# Mutating a minibinder against a Hyphomicrobium DUF3617 family protein

Target, a DUF3617 family protein from Hyphomicrobium, or possibly one domain of it: MTYRRVSTIYLCGAALLSTSGHALAADVPARKAGQWQLTSVSDSIGMTTIRSCIAATDNVVLGDNSKNCGPVDVKTIANETFVNVTCSAGNSRQKISTLLTGDFNTWYRAVTKITFDPPQAGVSHLGVIVDGKYLGETCEADKSAAAKP

Starting binder, 93 residues: QSILQKMFPFMASMSLQSRGSLFISIRKLETIAKSKKSKKEKEKLIKKIIEEIYKAIKKEMASSKKNDKDEQKELINFLIELFNEFLKKIAKQ

Computed backbone of the complex, before any changes:
């Protein structure tokens, strides 16, 4: 077996390995369409619970806004999905690292660290934890057309 | 109730990327209000940032198909309140 034949095989394998490390944004788990209860916690703000109508195409990390963002790196190991992306935000870069867990049909959890480099307005990072609970296929907006608080 | 607490429900309906950007925008408003800039320059900068916040939230509402008049009115009223709160802070200086 000659060195040159082995080197050619390794180069092809290395290229394929590099490609497997850069998954497409479509690999980010999609939330089941419908109404969700979202509980968000951030050290800098506190806690809030809202109801949100989520479309099946909605990306939990980026939404529909991928402008000024680099490639989305998605890795799934067992029941944990790691999502990493860097976006431009004014004169700063926003590094978003998210751990996703859950089935995305009845519940999910997002544990996120957002890093600002350079820091912006005295902020170097922001931690966000989101717990999602599926409430059903009918969104509040469809019902609120007939009902008001 | 703090400004951040009032904004948090709007932030909580946004993508994680958009939350980071919006949080920074709110912190910039506080930094500008405390700065040594003239009152006229502070008002100009605060107005610009509030317009950016409006555009960001409205874009998220459109993509989620939350183009409800009541939700848009609630957002506009909140942003007017926010702008007036910062104008009051500047006037006390």
């Amino acid at each position: 077996m000659t060195y040159r034949r082995v080197s050619t095989i390794y180069l092809c394998g290395a290229a394929l390995l590099s490609t497997s490390g850069h998954a497409l944004a479509a690999d980010v788990p999609a939330r089941k369409a419908g109404q969700w209860q979202l509980t968000s916690v951030s050290d800098s703000i506190g806690m809030t619970t809202i109801r949100s109508c989520i479309a099946a195409t909605d990306n939990v990390v980026l939404g529909d806004n991928s402008k000024n963002c680099g490639p989305v790196d998605v890795k799934t190991i067992a029941n944990e999905t790691f999502v990493n992306v860097t976006c431009s935000a004014g004169n700063s870069r926003q590094k978003i690292s998210t751990l996703l867990t859950g089935d995305f049909n009845t519940w999910y959890r997002a544990v996120t660290k957002i890093t600002f480099d350079p820091p912006q307005a005295g902020v170097s990072h922001l931690g966000v934890i989101v717990d999602g609970k599926y409430l059903g296929e009918t969104c509040e907006a469809d019902k609120s057309a007939a009902a008001k608080p | 109730q703090s400004i951040l607490q009032k904004m948090f429900p709007f932030m909580a309906s946004m993508s994680l990327q958009s939350r980071g950007s919006l949080f920074i925008s709110i912190r910039k408003l506080e930094t500008i209000a405390k700065s040594k800039k003239s009152k006229k320059e502070k008002e100009k900068l605060i107005k610009k940032i509030i317009e950016e916040i409006y555009k960001a939230i409205k874009k998220e509402m459109a993509s989620s198909k939350k183009n409800d008049k009541d939700e848009q009115k609630e957002l506009i009223n909140f942003l007017i309140e926010l702008f007036n709160e910062f104008l009051k802070k500047i006037a006390k200086q």

The site consisted of several target strands and nearby loops. The binder's first helix lay against target Ile45, Met47, Thr48 and Ile50. Its second helix ran from target Val60, Val61 and Leu62 toward Phe116, Val123 and Leu126, and its third reached target Asp64. All structures and effects described here were computed, not measured.

## 1. F8G

F8G left predicted binding about unchanged. Binder Phe8, in the first helix, had covered target Ser40 and Ile45 through Thr48, whereas glycine only grazed Ile45 and Thr48. Binder Leu4 and Phe23 also lost target Ile45, while binder Pro9 gained Thr48. The contacts did not explain why so much packing was dispensable, and Phe8 was kept.

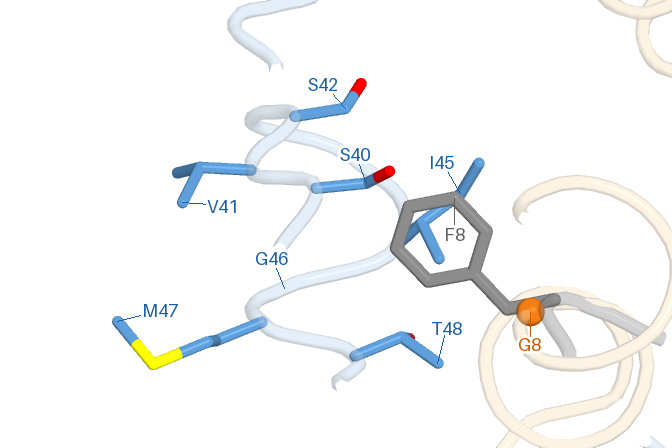
F8G near target Ser40, Ile45, Met47 and Thr48, with the old side chain gray, the new one orange and target residues blue. These views use one predicted model apiece and draw its polar contacts as dashes; the discussion ignores those that don't recur across predictions.

## 2. S63R

S63R was predicted to improve binding. Binder Ser63, in the third helix, had rested against target Asp64. Arginine kept that contact and added a salt bridge to target Asp58, so a long, positive side chain probably suited this acidic loop. The mutant became the working design.

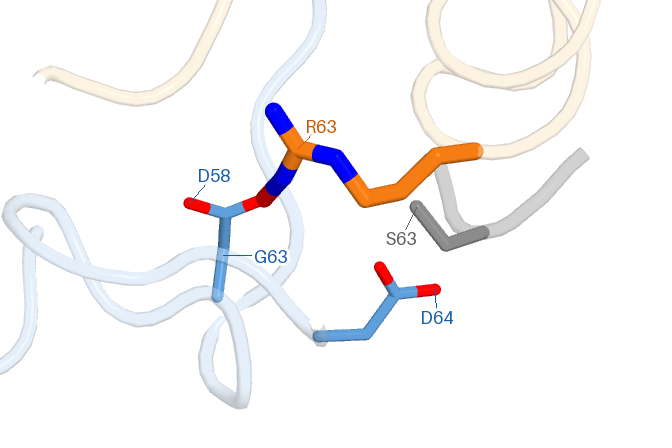
S63R beside target Asp58, Gly63 and Asp64.

## 3. Q17Y

Q17Y ranked level with the working design. Binder Gln17, early in the second helix, had packed against target Leu62 and Ile96 and hydrogen-bonded to Val61 and Gln94. Tyrosine kept the bonds made by the binder backbone, traded the side-chain bond to target Gln94 for one to the Ser88 backbone, and spread onto Asn65, Asn68 and Cys87. The broader contact brought no clear gain, so it was not adopted here.

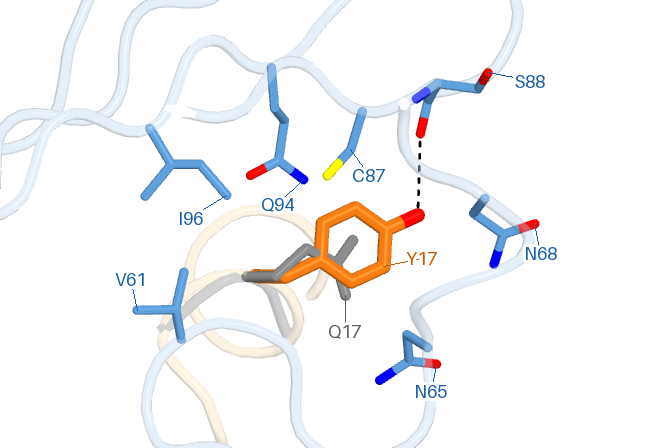
Q17Y among target Val61, Asn65, Asn68, Cys87, Ser88, Gln94 and Ile96.

## 4. K66Q

The calculation was indifferent to K66Q. In the working design, the binder's loop residue Lys66 only brushed target Arg51 and Asp142. Glutamine hydrogen-bonded to the Arg51 backbone, but such a bond at the interface's edge may be worth little more than one to water. Lys66 stayed.

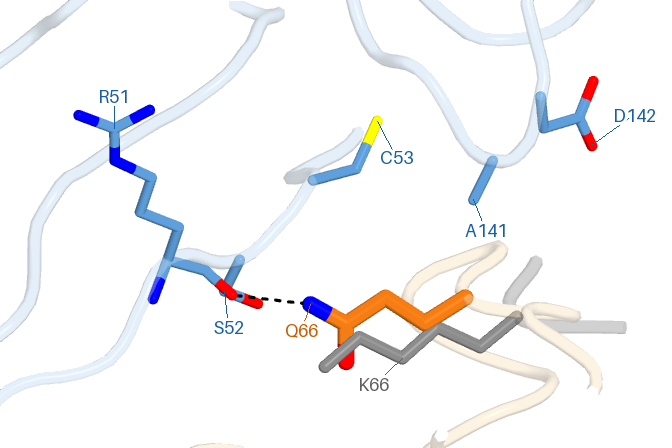
K66Q near target Arg51, Ser52, Cys53 and Asp142.

## 5. S15P

S15P was expected to leave affinity much the same. Binder Ser15, just before the second helix, had touched target Leu62, and proline touched Gly63 as well. Binder Gln17 lost its hydrogen bonds to target Gln94, while binder Ser21 gained one. The compact ring apparently fitted without adding anything overall, and it was not retained.

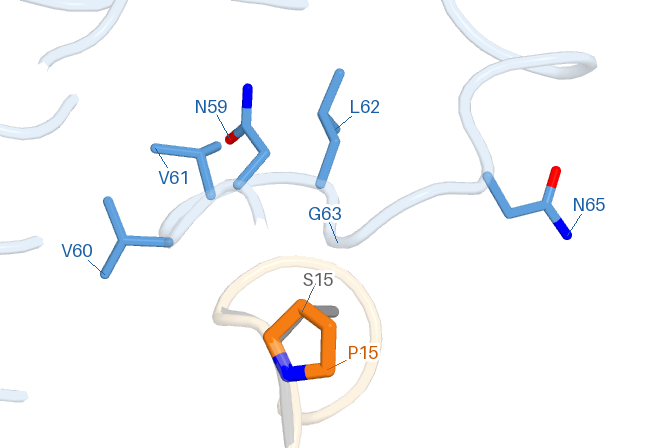
S15P beside target Val61, Leu62 and Gly63.

## 6. L16R/Q17R/K28M

L16R/Q17R/K28M was strongly disfavored by the calculation, which could no longer place the binder reliably. Binder Leu16 and Gln17 had paired with the target backbone at Val60 and Val61, with their side chains against target Val61, Thr112, Leu62 and Ile96. Binder Lys28 had only skimmed target Gln120 and Ala121. Two large, charged residues on a mostly nonpolar patch were a plausible cause, though no mutation was isolated. The mutant was discarded.

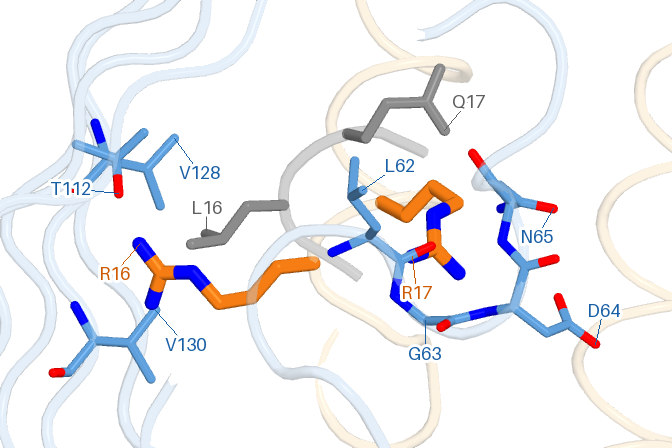
L16R and Q17R, laid onto the earlier design's pose, near target Leu62, Asp64, Thr112 and Val128.

## 7. A12T/R19Y/F23L

A12T/R19Y/F23L was predicted to impair binding and was dropped. At binder position 12, threonine kept alanine's contact with target Ile50, reached Leu38 and hydrogen-bonded to Ser40. Binder Tyr19 gave up arginine's bond to that same serine and lay against target Leu126 and Val128. Binder Leu23 retained target Leu126 but lost phenylalanine's contacts with Ile45 and Val123. Either loss could have outweighed the gains.

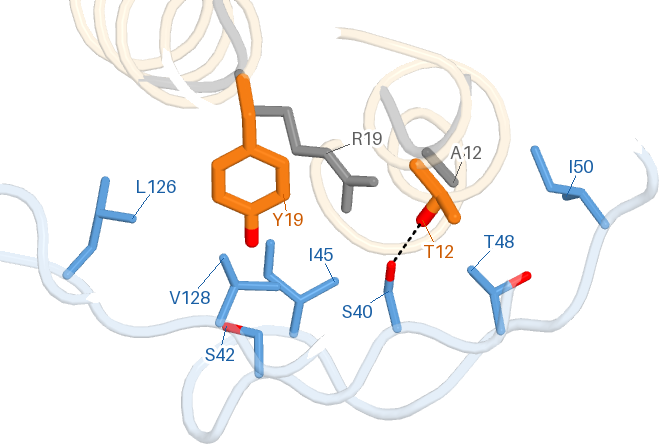
R19Y and A12T near target Ser40, Ile50, Leu126 and Val128.

## 8. S64L

S64L had no clear effect on predicted stability of the complex. Binder Ser64, in the third helix, had scarcely reached target Cys53. Leucine approached target Ser52, Ile54 and Asp58 too, but only loosely, probably burying too little surface to matter. Serine remained.

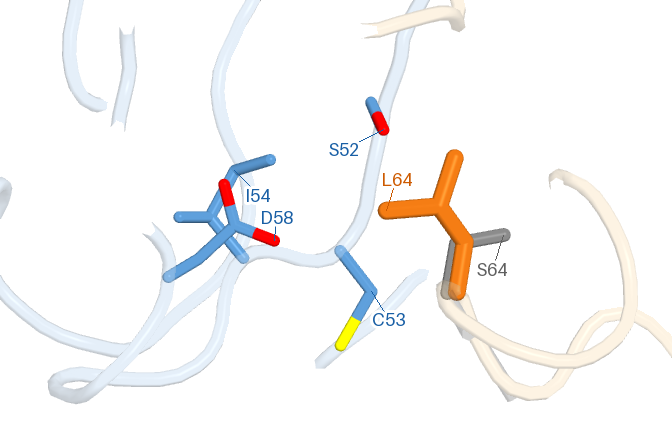
S64L near target Ser52, Cys53, Ile54 and Asp58.

## 9. S15Y

S15Y was expected to reduce affinity sharply, and no dependable binding arrangement emerged. Binder Ser15 had sat against target Leu62, next to the backbone pairing. Since serine and proline both fitted, the much larger tyrosine may have crowded the target loop and disturbed that pairing. It was rejected.

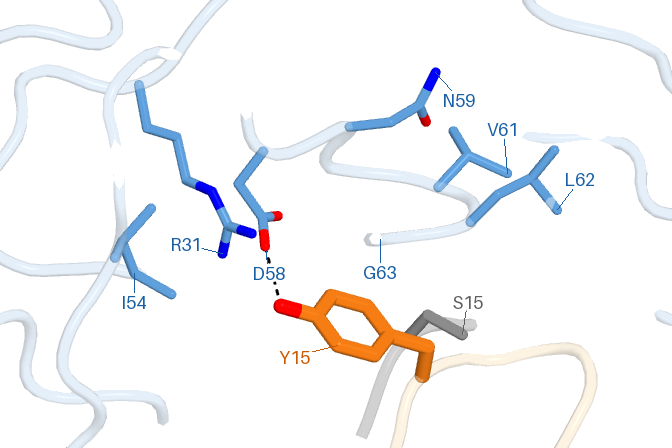
S15Y with target Asp58, Asn59, Val61, Leu62 and Gly63.

## 10. F8Y/R27Y/T31Y

F8Y/R27Y/T31Y ranked far worse and was set aside. Binder Tyr8 hydrogen-bonded to the target Val41 backbone but lost phenylalanine's packing against Val41, Gly46 and Met47. In the second helix, binder Tyr27 kept arginine's contact with target Val123 and bonded to Ser44, while binder Tyr31 packed against target Ala121, which threonine had only grazed. Binder Phe23 lost target Val123, and binder Gln17 lost a bond to target Gln94. These shifts did not readily explain so large a drop, particularly as position 8 had tolerated glycine.

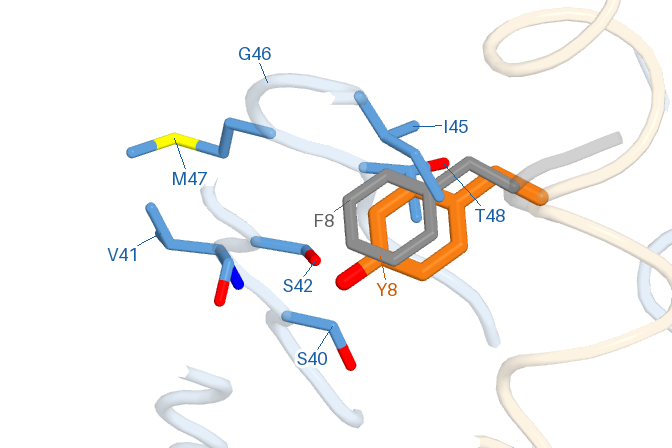
F8Y near target Ser40, Val41, Ile45, Met47 and Thr48.

## 11. F10Y/S13P/Q17Y

F10Y/S13P/Q17Y was predicted to stabilize the complex and became the working design. Binder position 10 made no lasting target contact with either ring. In the following loop, binder Pro13 packed against target Ile50, which serine had hardly reached. Binder Tyr17 repeated its earlier contacts, including the bond to the target Ser88 backbone. As with Q17Y alone, binder Leu16 gained target Thr98, binder Ser21 bonded to target Gln94, and binder Lys59 formed a salt bridge with target Asp64.

Because Q17Y alone had been neutral, the gain appeared to need at least one of its partners. Proline may have helped by stiffening the loop against the target, but it was never tested alone.

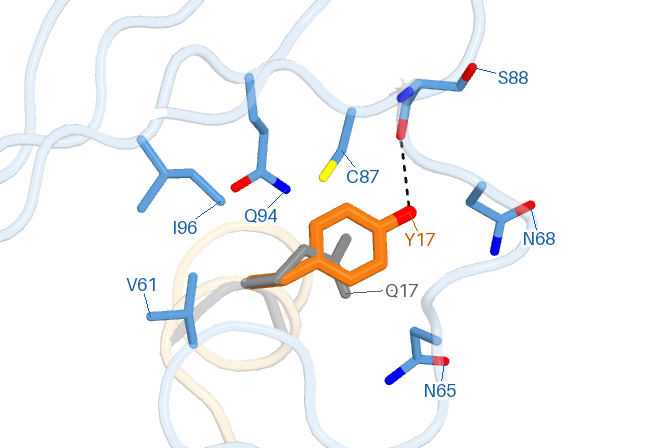
Q17Y with target Val61, Asn65, Asn68, Cys87, Ser88, Gln94 and Ile96.

## 12. F8M/G20S/F23Y

F8M/G20S/F23Y was disfavored by the calculation and was not kept. Binder Met8 lost phenylalanine's contacts with target Val41 and Gly46, while binder Tyr23 held the same partners as Phe23. Binder Gly20, in the second helix, had lain lightly over the target strands, and serine there bonded to target Gln94 and packed against Ile114. Binder Tyr17 lost target Asn68 and its backbone bond to Gln94. The added side chain at position 20 may have nudged the helix, although the three effects could not be separated.

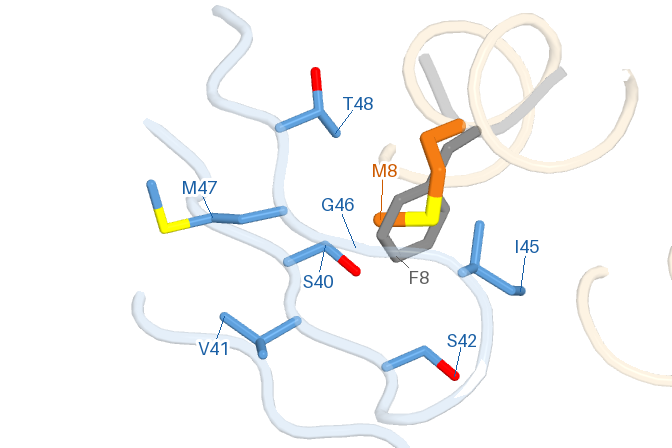
F8M near target Ser40, Val41, Ile45, Gly46, Met47 and Thr48.

## 13. F8H/N67K/K69E

F8H/N67K/K69E neither improved nor impaired predicted binding appreciably. Binder His8 hydrogen-bonded to target Ser40 and kept Ile45, Met47 and Thr48, while losing Val41 and Gly46. Binder positions 67 and 69 had no persistent target contact before or after. The result was consistent with a tolerant position 8, and the working design stood.

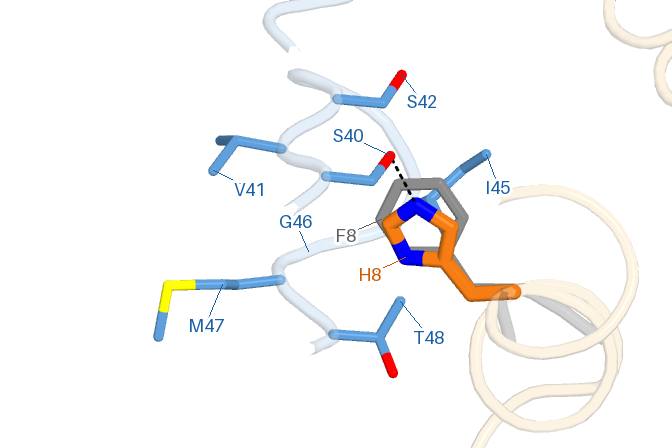
F8H beside target Ser40, Ile45, Met47 and Thr48.

## 14. F23Y/I24L/D70N

F23Y/I24L/D70N ranked about the same and was not carried forward. Binder Tyr23 kept target Ile45, Val123 and Leu126 and added Phe116. Binder Leu24 kept isoleucine's contacts with target Phe116 and Gln120 but lost Val123. Position 70, in the binder's fourth helix, stayed out of steady contact. These conservative swaps seemed merely to redistribute the nonpolar packing.

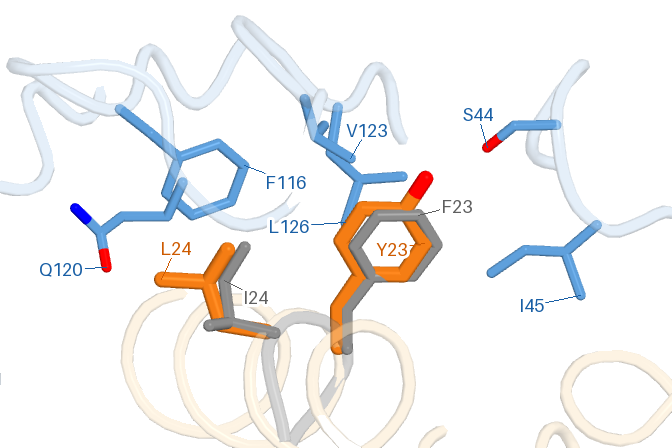
F23Y and I24L near target Ile45, Phe116, Gln120, Val123 and Leu126.

## 15. G20L/K65E/D68E

G20L/K65E/D68E was predicted to destabilize the complex severely and was rejected. Replacing binder Gly20 with leucine brought new packing against target Thr112, Ile114 and Val128, while binder Phe8 lost target Val41, Gly46 and Met47. Binder Glu65 touched target Ala145 instead of lysine's partner, Cys53, and binder position 68 still made no regular contact. Leucine may have wedged the second helix out of position, but the charge reversal at binder position 65 could also have contributed.

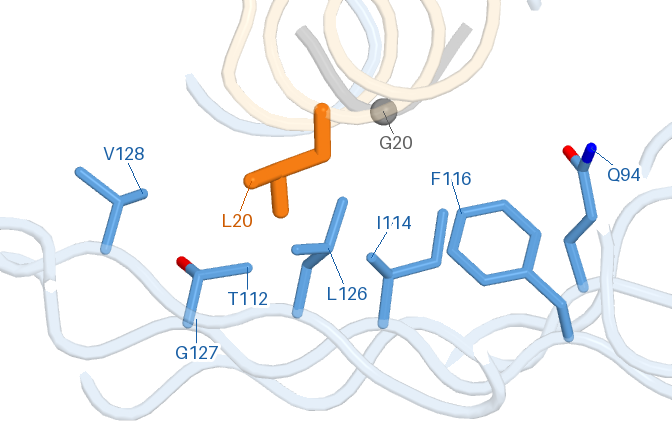
G20L among target Gln94, Thr112, Ile114, Phe116, Leu126 and Val128.

## The final design and what the target wants

The best design carried F10Y/S13P/Q17Y/S63R, ranked better than the start and had a confidently predicted interface: QSILQKMFPYMAPMSLYSRGSLFISIRKLETIAKSKKSKKEKEKLIKKIIEEIYKAIKKEMARSKKNDKDEQKELINFLIELFNEFLKKIAKQ

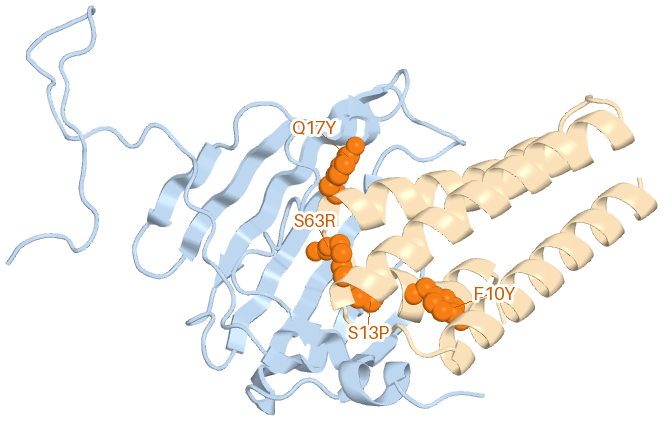
The final complex, with the target pale blue, the binder pale orange and the side chains that differ from the start as orange spheres.

The predictions favored a binder whose positions 16 and 17 paired with the target backbone at Val60 and Val61, with leucine at 16 and glutamine or tyrosine at 17. A compact serine or proline suited binder position 15, and Pro13 against target Ile50 belonged to the best combination. Phenylalanine or tyrosine at binder position 23, with isoleucine or leucine at 24, covered the nonpolar patch formed by target Ile45, Phe116, Val123 and Leu126. Binder Arg63, reaching target Asp58, gave the only predicted gain traceable to one mutation. Binder position 8, despite its many contacts, tolerated even glycine.

The calculations argued most directly against tyrosine at binder position 15. Evidence from combined mutants alone also cautioned against paired arginines at 16 and 17, enlarging Gly20, replacing Arg19 while shrinking Phe23, and tyrosines at 8, 27 and 31 together. Extra contacts at the edge, at binder positions 64 and 66, offered no predicted benefit.